A binder to this site on the endoribonuclease YbeY, from a Tissierellia bacterium, faced a mixed surface. Aromatic and aliphatic side chains lay among carboxylates across strands, helices and loops, so covering the nonpolar groups also meant displacing water from charged ones.

Target sequence: MTIYYDGQDKLTPEQKDWIERALETVFRVEGLDQAGEVSISFMDDEAIRQLNLEYRQLDATTDVLSFPQLESLAEAKALDYLFLGDIVINLDQVARQAGEYGHSQARELSYLTVHSLYHLLGFDHLEDDDKQQMRQKEKVIMELLEEI

Starting antibody Fv: VH: DVQLQESGPSLVKPSQTLSLTCSVTGDVNSNEPWSWIRKFPGNRLEYMGYVASDDYIYYNPSLKSRISITRDTSKNQYYLDLNSVTTEDTATYYCANMRLHYWGQGTLVTVSA VL: DIVLTQSPATLSVTPGNSVSLSCRASQSFIIKLHWYQQKSHESPRLLIKFVAILASGIPSRFSGSGSGTDFTLSINSVETEDFGMYFCQQKRQPRVTFGGGTKLEIK

All structures and binding effects here were computed rather than measured, and may be mistaken. Numbering is sequential along each chain, and residues without a VH or VL label belong to the target.

Initially, VH met the strand residues around Y4 and E37 and the loop aromatics Y81 and F83. VL covered the helix from A47 to Y55 and formed salt bridges with D6 and D86.

The first design, VH Y56G with VL R92I, was predicted to bind far worse than the start. VH Y56 had rested against Y81 and F83, whereas VL R92 only grazed Q69. No reliable pose emerged. Losing the ring was the likelier cause, though the changes were not separated.

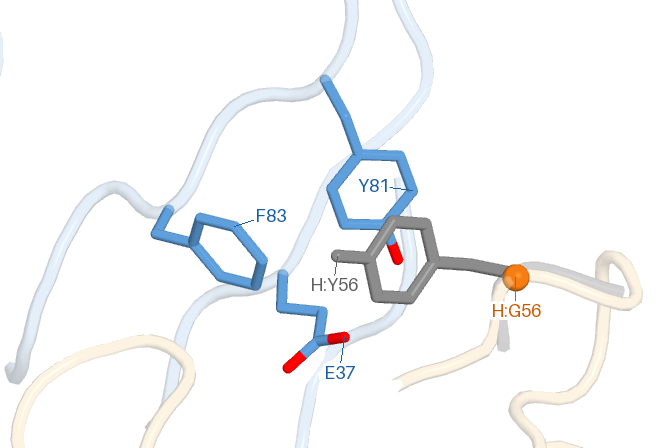
VH Y56G overlaid on the earlier pose near E37, Y81 and F83, with the old side chain gray, the new orange and the target blue. These views use one predicted model apiece and draw its polar contacts as dashes; the description keeps to bonds found in a majority of the models.

VH M98H could be thought of as a predicted upgrade, and became the working design. Both side chains lay against Y4, but a flat imidazole may have suited that ring better. Elsewhere, VL I31 reached F67 and the VL G66 backbone hydrogen-bonded to E54, while VH S53 lost its bond to T2.

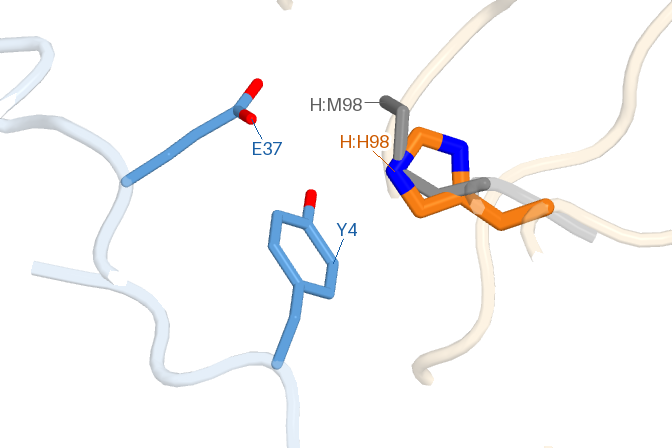
VH M98H beside Y4 and E37.

For the complex, VH Y56G with VL F29V/I53L/R92D sharply reduced predicted affinity. Glycine again removed the ring covering Y81 and F83, while the VL changes altered contacts with A47 and Q69. The binder could not be placed reliably, leaving each contribution uncertain.

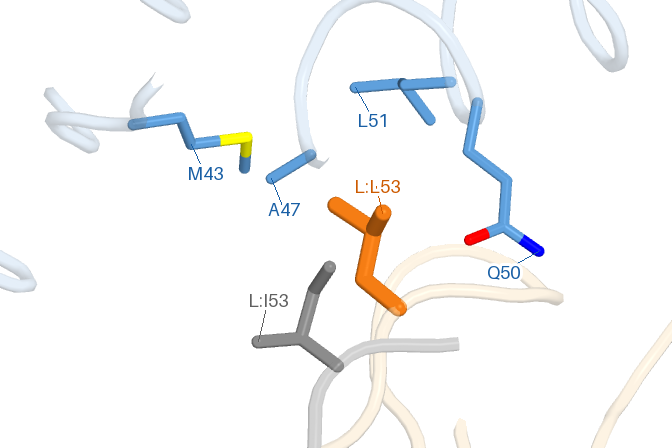
VL I53L near M43, A47, Q50 and L51.

With VL K32P/F50M/Q93W/P94T, computed affinity fell far below that of the working design. Proline removed the charge paired with D86, and the other changes replaced residues lying against S41, M43 and F83. There was no dependable pose to show which mattered most.

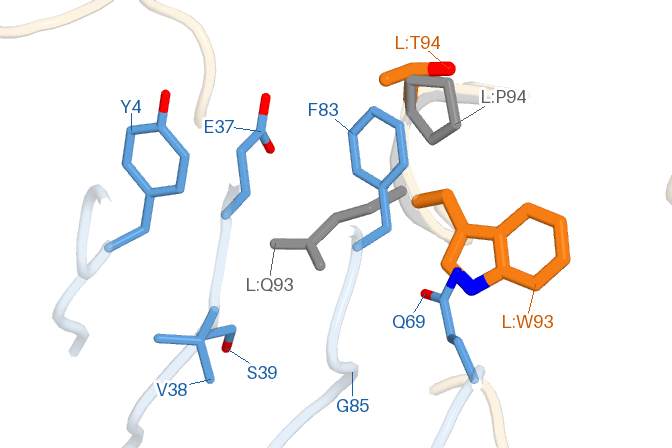
VL Q93W/P94T overlaid on the earlier pose near E37, Q69 and F83.

The design carrying VH Y56R and VL P94W was predicted to bind far worse. Both original residues had touched F83. A flexible cation and a bulky indole may have fitted poorly around it, but the arrangement remained unresolved.

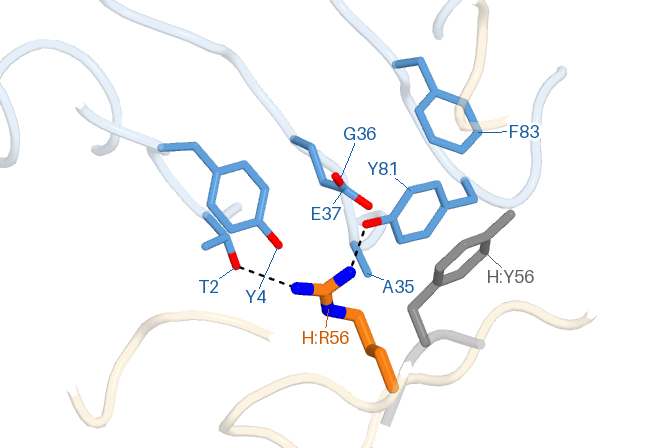
VH Y56R near E37, Y81 and F83.

VH Y50W/R99Y amounted to a large downgrade in modelled binding, with no trustworthy pose. VH Y50 had hydrogen-bonded to E37, whereas VH R99 only brushed Y5 and D6. Losing the tyrosine's bond was a plausible, unproven explanation.

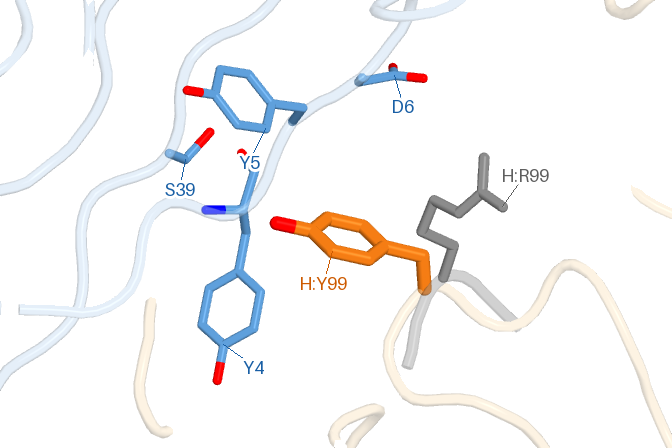
VH R99Y overlaid on the earlier pose near Y4, Y5 and D6.

In the modelled complex, VH E32D/A52N/R99H with VL A52V enhanced affinity, and all four changes were kept. In CDR-H2, VH N52 hydrogen-bonded to Y4, E37 and Y81, where alanine had scarcely reached Y4. VH H99 settled against Y5 and bonded to its backbone, and VL V52 extended a helix contact from Q50 to E54. VH D32 made no steady contact, and VH D54 switched its bond from Y81 to T2. The amide's ability to both donate and accept hydrogen bonds probably suited this polar cluster, although no change could be credited alone.

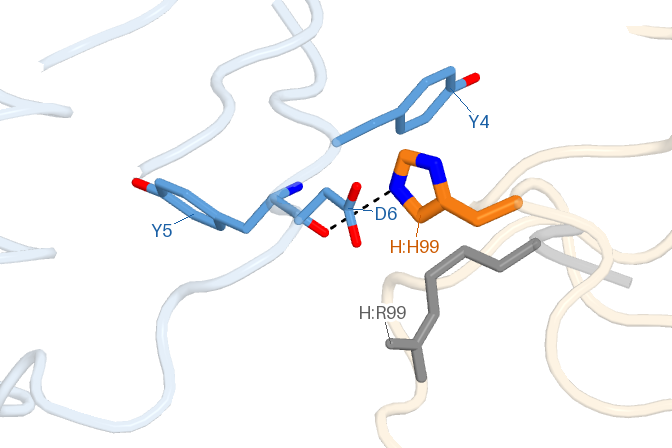
VH R99H beside Y4, Y5 and D6.

With VH Y56V, predicted affinity dropped far below that of the new working design. Valine still touched Y81 but no longer reached F83, and VL R92 lost its contact with Q69. This single change suggested that hydrophobicity was insufficient here: the side chain had to span both aromatics.

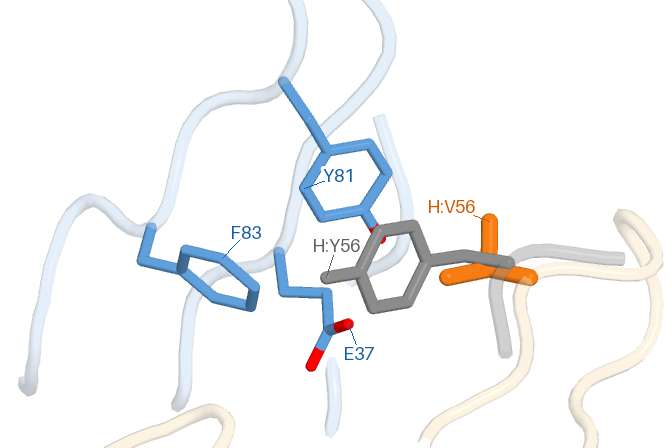
VH Y56V beside E37, Y81 and F83.

The VL K32L design was predicted to bind about as well, and was not adopted. In CDR-L1, leucine gave up the salt bridge but stayed against D86 and added Y55 and F67, while VL F50 lost contact with S41. Nonpolar burial apparently offset the lost ion pair.

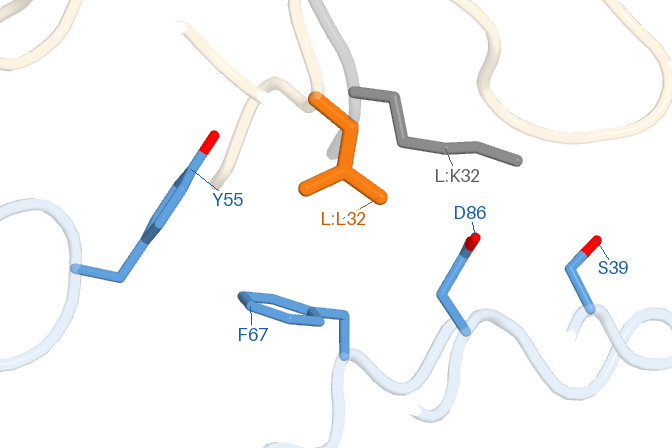
VL K32L among S39, Y55, F67 and D86.

VH Y50L with VL I30S counted as a predicted downgrade. VH L50 lost the hold on E37, and bonds from VH N52 to Y4 and VH H99 to Y5 also disappeared. VL position 30 touched the target only lightly either way, so the missing tyrosine seemed the likelier cause.

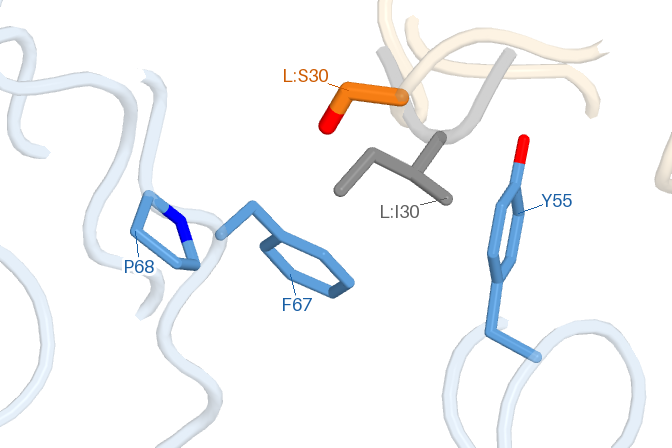
VL I30S near Y55, F67 and P68.

For the complex, VH P33A/Y56F raised computed affinity, and both changes were carried forward. VH A33 still met Y4, and VH F56 still spanned Y81 and F83, suggesting that the hydroxyl was dispensable. These nearly unchanged contacts did not explain the gain.

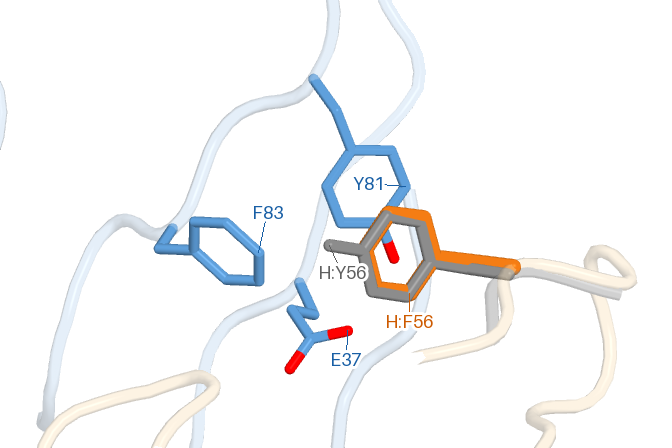
VH Y56F beside E37, Y81 and F83.

With VH N31T/Y50I and VL K32R/K49L, predicted affinity decreased greatly relative to the working design. VL R32 kept the D86 salt bridge and added a bond to S39, and VH position 31 stayed marginal. However, VH I50 lost E37, and the framework residue VL L49 could not pair with D6. Removing partners from two carboxylates probably outweighed the gains, which included a bond from VH H98 to E37.

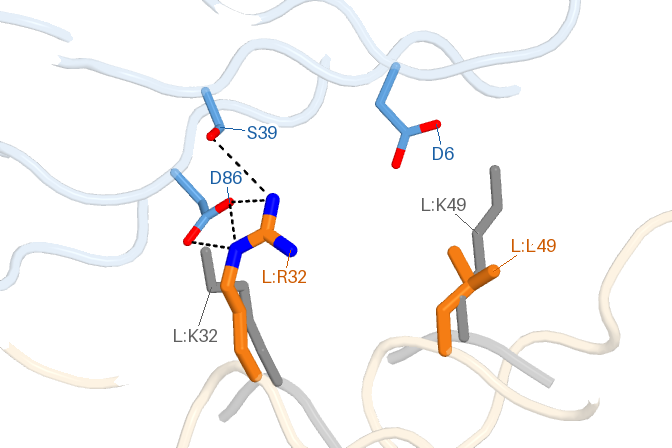
VL K32R/K49L near D6, S39 and D86.

The design combining VH Y50E with VL I31T/F50S/P94E was predicted to bind far worse. It put an acid where tyrosine had bonded to E37, removed a ring from M43 and L51, and charged a position facing F83. Repulsion and lost nonpolar contact were plausible causes, but no convincing pose was available to check them.

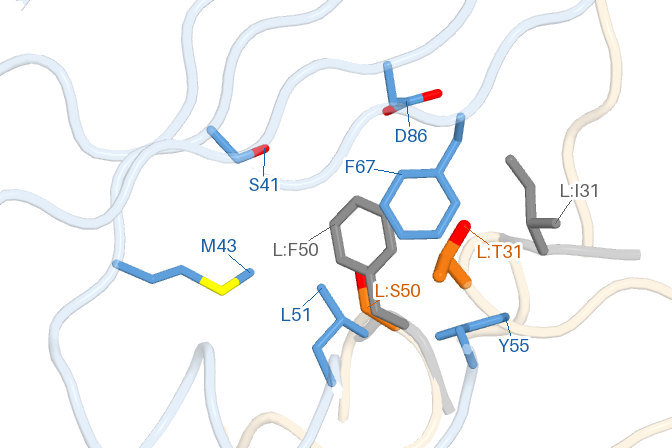
VL I31T/F50S overlaid on the earlier pose near M43, L51, Y55 and F67.

VH D54T/H98F was best regarded as neutral for predicted binding, and was not kept. VH F98 lay against Y4 as histidine had, while VH T54 lost the hydrogen bond to T2. Either both changes mattered little or their effects cancelled.

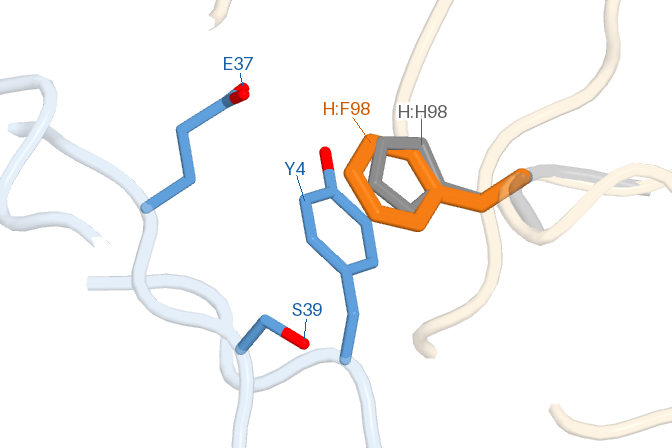
VH H98F near Y4, E37 and S39.

In the complex, VL K32L/I53L enhanced predicted affinity and entered the working design. VL L32 again traded the salt bridge for Y55 and F67. In CDR-L2, VL L53 retained M43 and A47 and added Q50 and L51. Bonds from VH H99 to Y5 and VL Q93 to E37 were lost. Because VL K32L alone had been neutral in an earlier background, the broader fit of VL L53 against the helix probably contributed, alone or in combination.

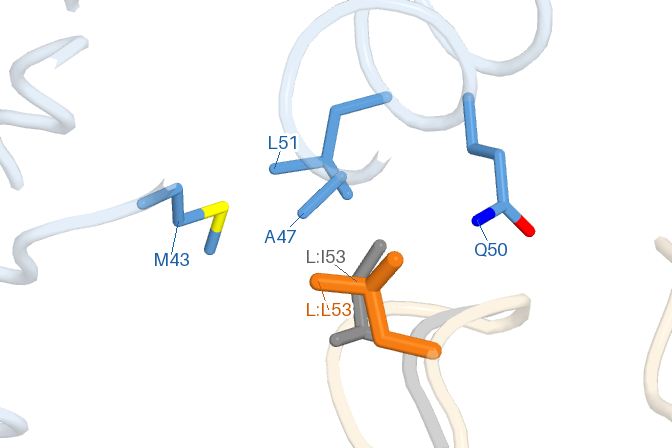
VL I53L beside M43, A47, Q50 and L51.

With VH Y50N/F56D/H99Y and VL L32Y, computed affinity fell far below that of the working design, and the pose shifted. VH N50 lost E37, and VH D56 left Y81 and F83. Wider strand contact by VH Y99 and a bond from VL Y32 to D86, in place of contact with Y55 and F67, apparently could not compensate.

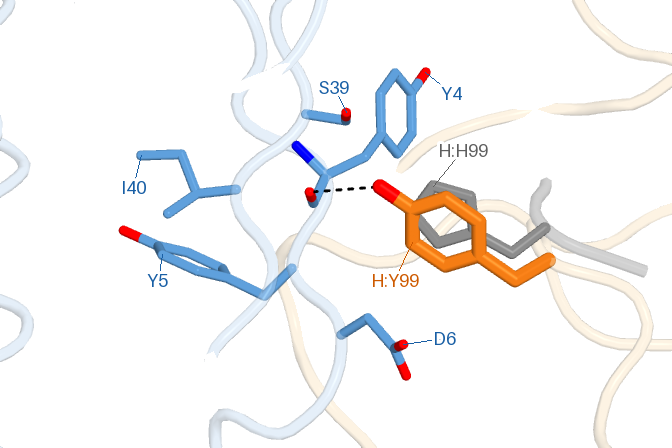
VH H99Y near Y4, Y5 and D6.

The best design therefore carried VH E32D/P33A/A52N/Y56F/M98H/R99H and VL K32L/A52V/I53L. Its interface was modelled with confidence, and it was predicted to bind far better than the start.

Final sequence: VH: DVQLQESGPSLVKPSQTLSLTCSVTGDVNSNDAWSWIRKFPGNRLEYMGYVNSDDFIYYNPSLKSRISITRDTSKNQYYLDLNSVTTEDTATYYCANHHLHYWGQGTLVTVSA VL: DIVLTQSPATLSVTPGNSVSLSCRASQSFIILLHWYQQKSHESPRLLIKFVVLLASGIPSRFSGSGSGTDFTLSINSVETEDFGMYFCQQKRQPRVTFGGGTKLEIK

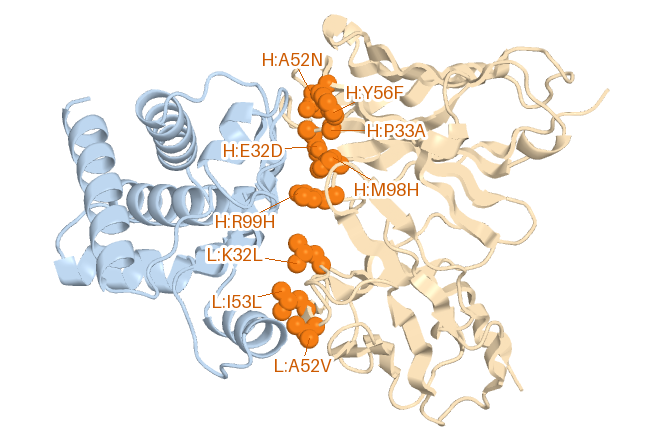
The final complex, with the target pale blue, the binder pale orange and side chains changed from the start as orange spheres.

Most clearly, the predictions favored an aromatic ring at VH 56 spanning Y81 and F83. Around Y4 and E37, they favored tyrosine at VH 50, a flat ring at VH 98 and, as part of a group, the hydrogen-bonding VH N52 and H99. Along the helix they favored nonpolar VL F50, V52 and L53, while VL 32 accepted either lysine or leucine. The best design also retained VL K49 against D6 and VL Q93 and P94 against F83, though none was tested alone. The changes to avoid were small or charged residues at VH 56 and replacements of VH Y50, which appeared only in designs with weaker predicted binding.